# Side-chain replacements in a minibinder against a tetrapyrrole methylase domain

The starting design was a 74-residue helical minibinder aimed at a tetrapyrrole methylase domain-containing protein from a Nitrospirota bacterium. Nothing was measured in a laboratory: structures and outcomes alike came from computer prediction.

Target: MDKITIVGCGPGSAKFMTQAGITAASQADFLIGNRRLLELVNGAKGEKIDTGVNIEKTIECIGQKRKEGKVTLLVSGDPGLFSISRQVTQKFGYKACDVIAGISSIQLAFAKLGISWDDALIISAHATDPEVDEARAGQNRKIAVLLGRDESIKWIDGFIKRIGGARGLFVCENLGLENERFFETTSEKIGALKLASRTIVLLIDKELVN

Starting binder: SESESEVDTEFLKEILYALDDASNKLEIYYYEFYGKYYPEYGDSPLFKAVVKLIEEIMEKLWDLRDEVDELLSQ

Folding the sequences together gives this model.
């Protein structure tokens, strides 16, 4: 059987699709994903199958269709970062999958400041409040926190106060999309903000962004 | 701005952004719910009903997004 191709689509706008991703998606016999991502691929020759957000339906569809032809799964962002691709690879084995990287929101956030991020701490408060060694986290000069739920704002407000330090706080909403916002805030104000579900907050040592 | 203008396309864009944000937020809560309860309760009728409800809501939200997007493309 052919390998399952998994394509990272970036933030979900056409300009951030990679050429490798577009080519793989266009050549698939079965293109699987949610409707938002399927709409990014205009020249697909195969069948587009909207499995929505359902992990079980997605895995079942891949298993059936890969017996019939080449399967490409579309995921947002990069498959290596908080993606359904983990469940797919876990089910079928990593040797059965070919992953094409996409542009993550983390990459876009750091690009807004134009600073390196190879030494950044990445924390997800996206789906649940994370368990973080806060003493160790506070030693980092660059921290990126993924938000998502309304409850995430309470968590990050507390986290900022607990780790302390002189930090620039940058809110990155809907990066790479038409309604993108990027702005600086303060520890006093951040807890009162109403933020989009696609939000990253950067906590950056003020010496690096002064 | 012009008082004689038709429906403000900027307002339609705000509706589109709101639908997209709601869809993404619901997807986040869906994955949280699924991950927490599927291992123990994946076969329960309540779990399946909630999954089906969320999927139906997501379907409707995307249909509405497509309708607004079509209006913006005119």
């Amino acid at each position: 059987m052919d390998k399952i191709t998994i394509v990272g689509c970036g933030p979900g706008s056409a300009k951030f699709m990679t050429q490798a991703g577009i080519t793989a998606a266009s050549q698939a016999d079965f293109l699987i994903g949610n409707r938002r991502l399927l709409e990014l691929v205009n020249g697909a020759k195969g069948e587009k199958i909207d499995t929505g957000v359902n992990i079980e339906k997605t895995i079942e569809c891949i298993g059936q269709k890969r017996k019939e032809g080449k399967v490409t799964l579309l995921v947002s962002g990069d498959p290596g970062l908080f993606s359904i691709s983990r469940q797919v690879t876990q089910k079928f084995g990593y040797k059965a999958c070919d992953v094409i990287a996409g542009i993550s929101s983390i990459q876009l956030a750091f690009a807004k400041l134009g600073i390196s991020w190879d030494d950044a701490l990445i924390i997800s408060a996206h789906a649940t409040d994370p368990e973080v060694d806060e003493a160790r986290a506070g030693q980092n000069r660059k921290i990126a926190v993924l938000l998502g739920r309304d409850e995430s704002i309470k968590w990050i407000d507390g986290f900022i106060k607990r780790i302390g330090g002189a930090r620039g706080l940058f809110v990155c909403e809907n990066l790479g999309l038409e309604n993108e916002r990027f702005f600086e805030t303060t520890s006093e104000k951040i807890g009162a903000l109403k933020l989009a579900s696609r939000t990253i907050v950067l906590l950056i040592d003020k010496e690096l962004v002064n | 701005s012009e008082s004689e203008s038709e429906v403000d396309t900027e307002f339609l864009k705000e509706i589109l952004y709101a639908l997209d944000d709601a869809s993404n937020k619901l997807e986040i809560y869906y994955y949280e719910f699924y991950g927490k309860y599927y291992p123990e309760y994946g076969d329960s009728p309540l779990f399946k009903a909630v999954v089906k409800l969320i999927e139906e809501i997501m379907e409707k939200l995307w249909d509405l997004r497509d309708e607004v997007d079509e209006l913006l493309s005119q």

The binder's helix 1 lay across the target's loops, reaching S197 and R198, H126 and G148, and V53 to I55. Helix 2 presented acidic side chains to the target's helical R35. Each candidate was made from, and compared with, the best design so far, called the baseline.

## K25R and G35E

In helix 1, K25 formed a salt bridge with the target's D150, while G35 had no stable partner. Together, K25R and G35E were expected to strengthen the complex, and both entered the baseline.

R25 kept the bridge and added a hydrogen bond to the backbone of the target's L195. E35 paired with the target's R86 and hydrogen-bonded to its Q87. Either set of new polar contacts could explain the gain.

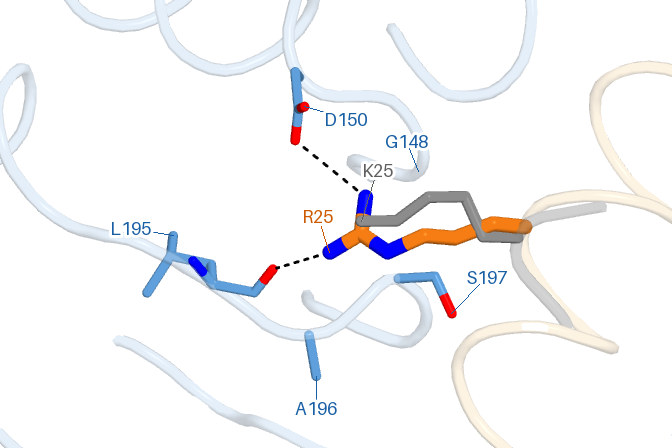
K25R near the target's D150, L195 and S197, with the old side chain gray, the new one orange and target residues blue. Here and below, any dashes link polar atoms that lie close in one sampled model; the description keeps to bonds found in a majority of the models.

## W62D

W62, in helix 2, rested against the target's R35 and R36. With W62D, the binder was predicted to bind more strongly, and this replacement was also kept.

D62 still touched R35, and the binder's R65 now packed against R36. A small acid probably suited this positively charged patch better than a bulky ring.

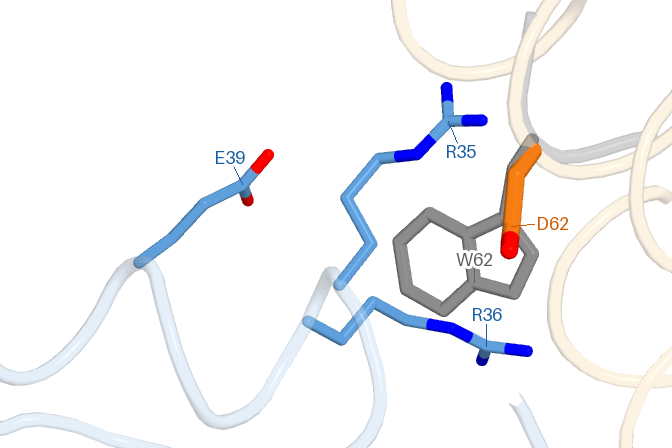
W62D beside the target's R35, R36 and E39.

## D20W and I28Q

In helix 1, D20 bridged the target's R36 and R198, and I28 packed against its H126 and G148. The binder was altered by D20W and I28Q, and its predicted grip loosened greatly.

No reliable binding arrangement emerged, so the loss of charge and the loss of nonpolar packing remained only possible causes.

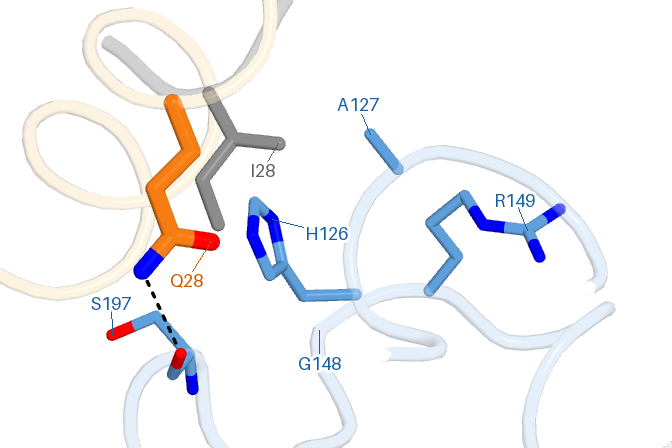
I28Q with the target's H126, A127 and G148.

## R25E and E32Q

R25 held the target's D150 and L195, while E32, further along helix 1, lay against its A127 and T128. R25E with E32Q was expected to lower affinity.

E25 lost both the salt bridge and the backbone bond, and Q32 retained only A127. Placing an acid near D150 was the likelier cause, though it was not tested alone.

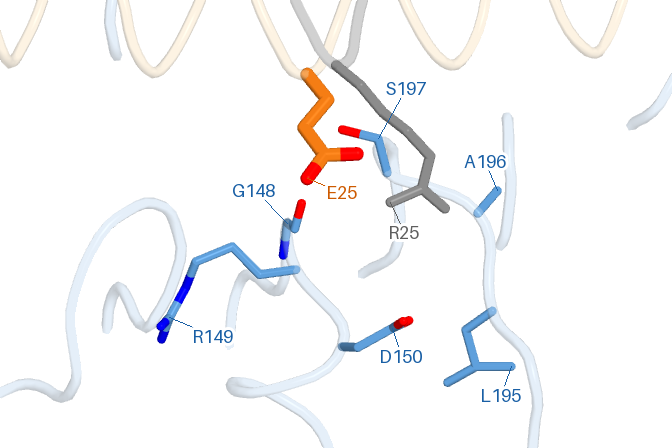
R25E near the target's D150, L195 and S197.

## D20M and E59S

D20 paired with the two target arginines, whereas E59 in helix 2 by now only grazed the target's R35. For D20M with E59S, the predicted outcome was essentially no change in affinity, and the baseline stood.

M20 brushed the target's L177 and N179, and S59 remained marginal. New links from the binder's N24 to R198 and from its D62 to R35 may have offset the lost bridges.

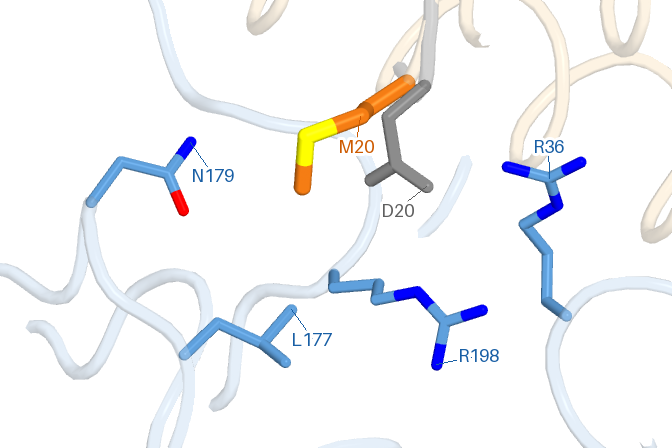
D20M among the target's R36, L177, N179 and R198.

## D21E and E32L

D21, in helix 1, hydrogen-bonded to the side chain and backbone of the target's S197, and E32 touched its A127 and T128. Where D21E and E32L were made, predicted affinity fell sharply.

E21 kept both bonds and L32 still met A127, although the binder's N24 stopped packing on S197. These modest shifts did not explain so large a loss.

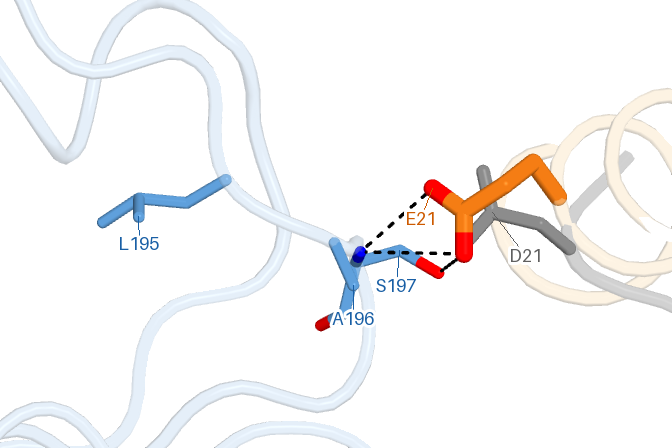
D21E beside the target's L195, A196 and S197.

## D20V and M58Q

D20 engaged the target's R36 and R198, and M58 in helix 2 packed against its V53. D20V and M58Q were expected to weaken the complex.

V20 barely reached R36, and Q58 scarcely met V53. Losing either the charge pairing or the hydrophobic contact could have been responsible.

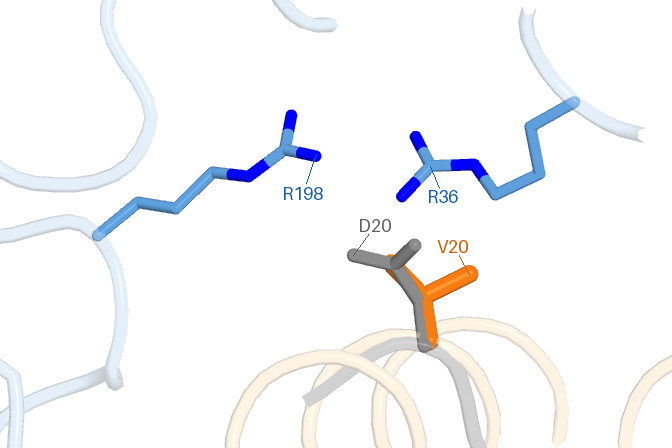
D20V with the target's R36 and R198.

## D20L

This candidate changed only D20, the partner of the target's R36 and R198. With D20L, the binder was predicted to bind far less strongly.

L20 packed against R36 but could not form salt bridges. This suggested that the acid mattered, although the earlier methionine candidate showed that its loss could be tolerated in another context.

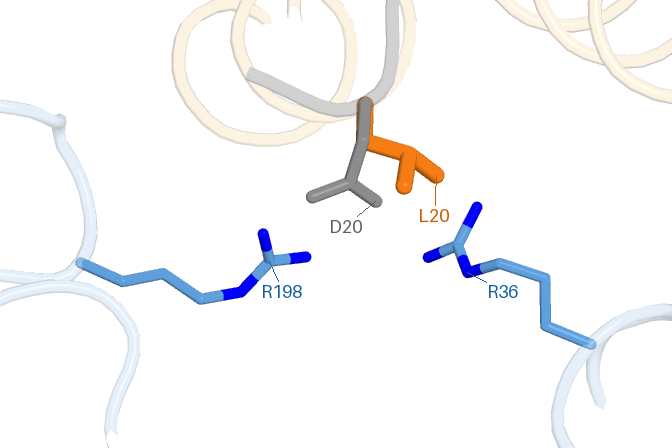
D20L with the target's R36 and R198.

## I28S and D63Q

I28 sat against the target's H126 and G148, and D63 in helix 2 bridged its R35. After I28S and D63Q, the modelled grip loosened.

Both new residues made only faint contact. Serine was probably too small to fill the space, and neutral glutamine could not supply the charge, but their effects could not be separated.

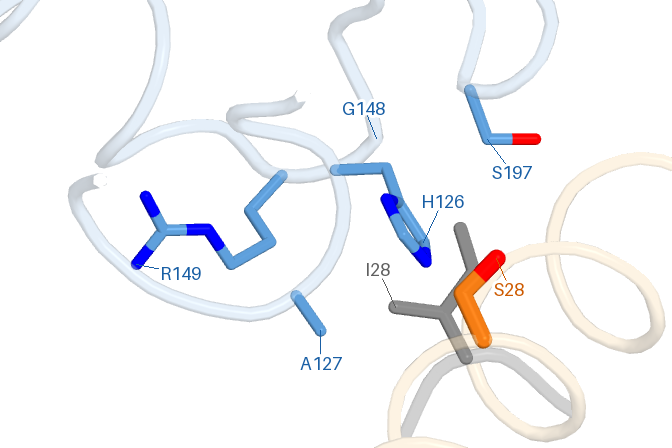
I28S near the target's H126, A127 and G148.

## Y34M

Y34, in helix 1, covered the target's I55 and E56. Y34M was expected to lower affinity.

M34 hardly touched I55, and the binder's Y30 lost its hydrogen bond to that residue's backbone. The broad ring probably both supplied packing and steadied its neighbor.

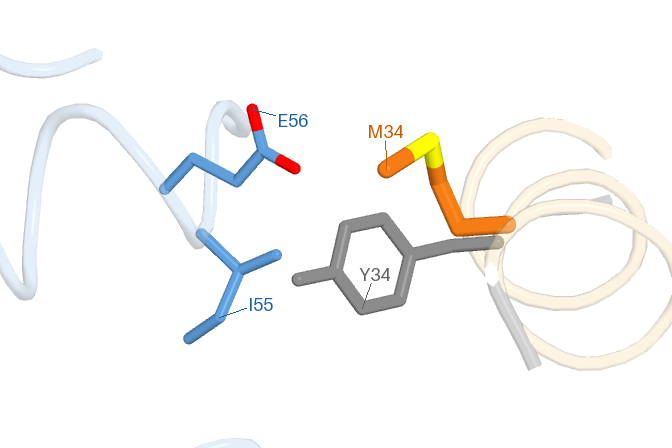
Y34M beside the target's I55 and E56.

## D20Q and R65M

D20 bridged the target's R36 and R198. R65, in helix 2, paired with the target's E39 while lying against the like-charged R36. For D20Q with R65M, the predicted outcome was a loss of affinity.

Q20 found no lasting partner, and M65 kept only the R36 packing. Removing salt bridges at both positions apparently outweighed any relief of repulsion.

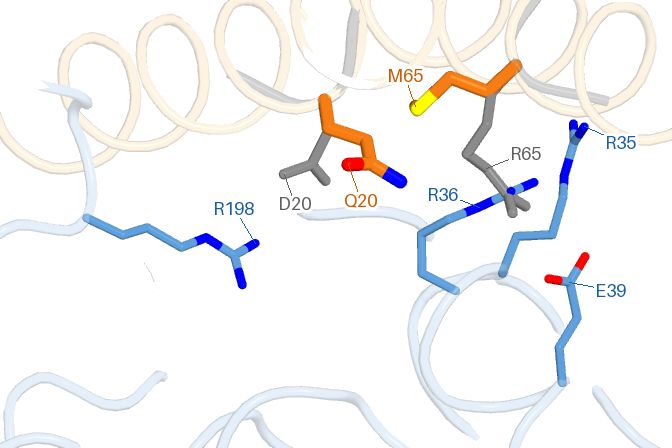
R65M and D20Q with the target's R35, R36, E39 and R198.

## D21L and Y34N

D21 bonded to the target's S197, and Y34 lay on its I55 and E56. Where D21L and Y34N were made, predicted affinity dropped steeply.

The binder could not be placed with confidence. Leucine's side chain cannot hydrogen-bond and asparagine lacks a ring, so separate parts of helix 1 may have lost their hold together.

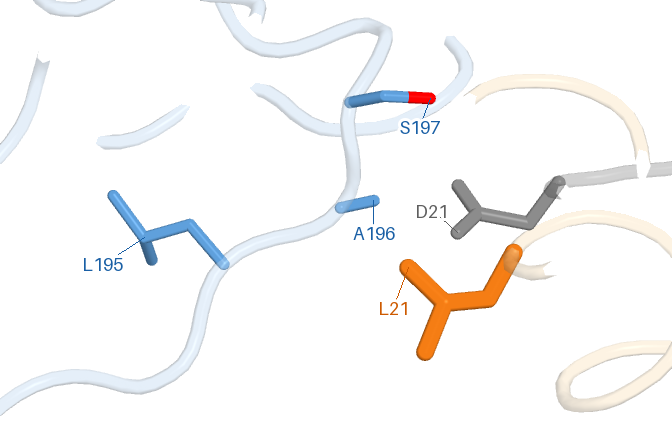
D21L with the target's L195, A196 and S197.

## E32Y and E55Q

E32 touched the target's A127 and T128, and the binder's E55, in helix 2, bridged the target's K57. E32Y and E55Q were expected to leave the complex about as strong, so the baseline remained.

Y32 kept the same partners, while Q55 traded K57 for a hydrogen bond to the backbone of the target's N54. The exchange may have been roughly even.

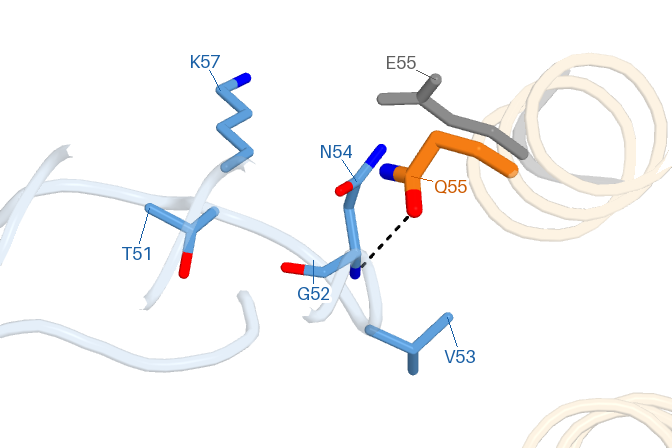
E55Q near the target's N54 and K57.

## Y30R

Y30, in helix 1, packed along the target's V53, N54 and I55 and bonded to the I55 backbone. With Y30R, the binder was predicted to bind less strongly.

R30 bonded to the V53 backbone and still touched I55, but the binder's E27, Y31 and Y34 each lost packing in this region. The flat ring probably supported the surrounding contacts better than a flexible, charged chain.

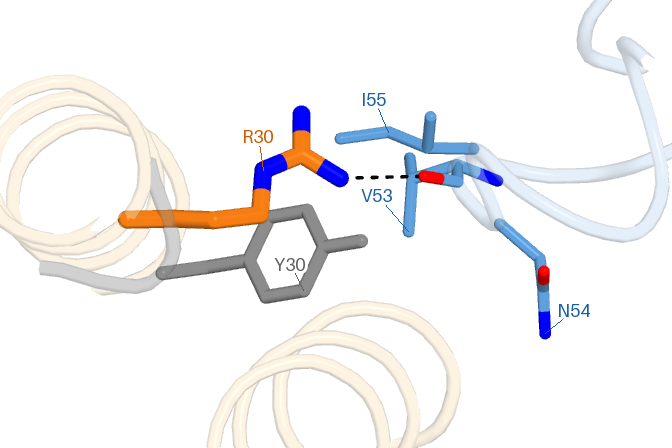
Y30R against the target's V53, N54 and I55.

## D62A and D66M

In helix 2, D62 lay against the target's R35, and D66 bridged that arginine while sitting near the target's like-charged E39. D62A and D66M greatly loosened the predicted grip.

A62 only skimmed R35, and M66 packed on it without a salt bridge. Stripping two acids from this arginine patch was the likely cause.

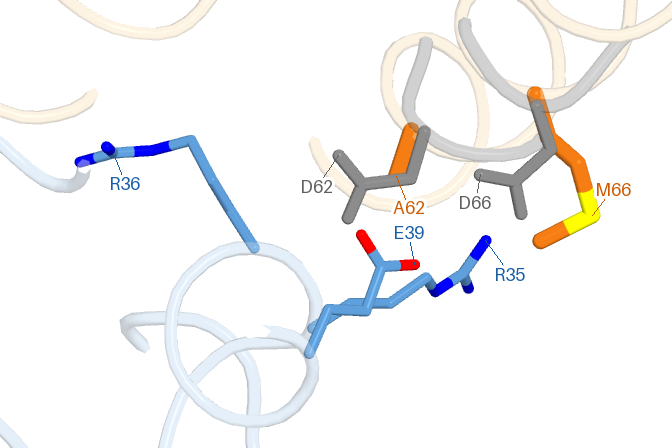
D66M and D62A near the target's R35, R36 and E39.

## E32G and E55D

The binder's E32 met the target's A127 and T128, and its E55 paired with the target's K57. E32G with E55D was expected to raise affinity, and both joined the baseline.

G32 only brushed A127, and D55 made little more than a glancing contact with the target's N54. The reduced contacts did not explain the gain, and neither replacement could be credited alone.

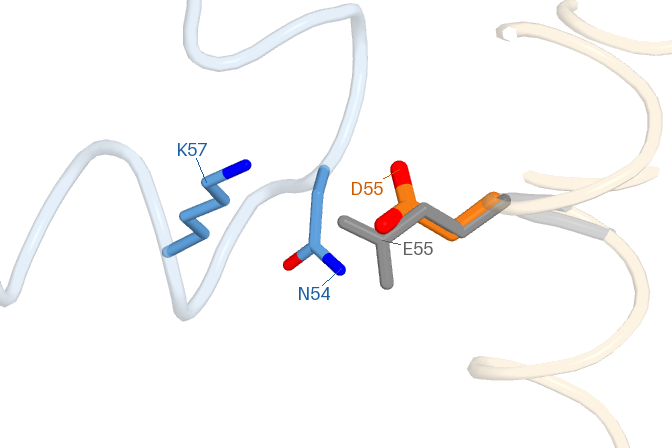
E55D near the target's N54 and K57.

## What this target wants from a binder

The best design carried K25R, E32G, G35E, E55D and W62D. Its interface was modelled with confidence, and it was predicted to bind far better than the starting design.

Final binder: SESESEVDTEFLKEILYALDDASNRLEIYYYGFYEKYYPEYGDSPLFKAVVKLIDEIMEKLDDLRDEVDELLSQ

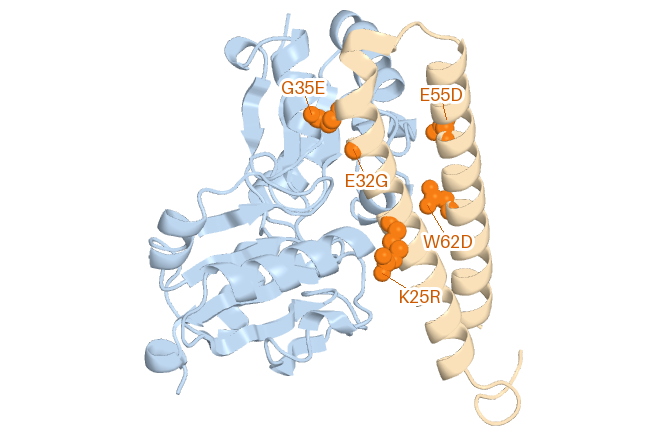
The whole final complex, with the target pale blue, the binder pale orange and the changed side chains as orange spheres.

The predictions favored matching charges across the interface. That meant binder acids at 62, 63 and 66 around the target's R35 and R36, and aspartate at 20 facing its R198. The best design also paired the binder's R25 with the target's D150 and its E35 with the target's R86. The binder's D21 and N24 hydrogen-bonded to the target's S197.

For packing, the predictions favored tyrosines at binder positions 30 and 34 against the target's V53 to E56. Less directly, they supported I28 against the target's H126 and G148, and M58 against its V53. Binder positions 32 and 55 could give up most of their contact when shortened together.

The predictions argued against leucine at binder position 20, bulky tryptophan at 62, and replacing either tyrosine with the flexible chains tried. Paired replacements also cautioned against an acid at 25, changes to D21, and neutralizing the acids around the target's R35.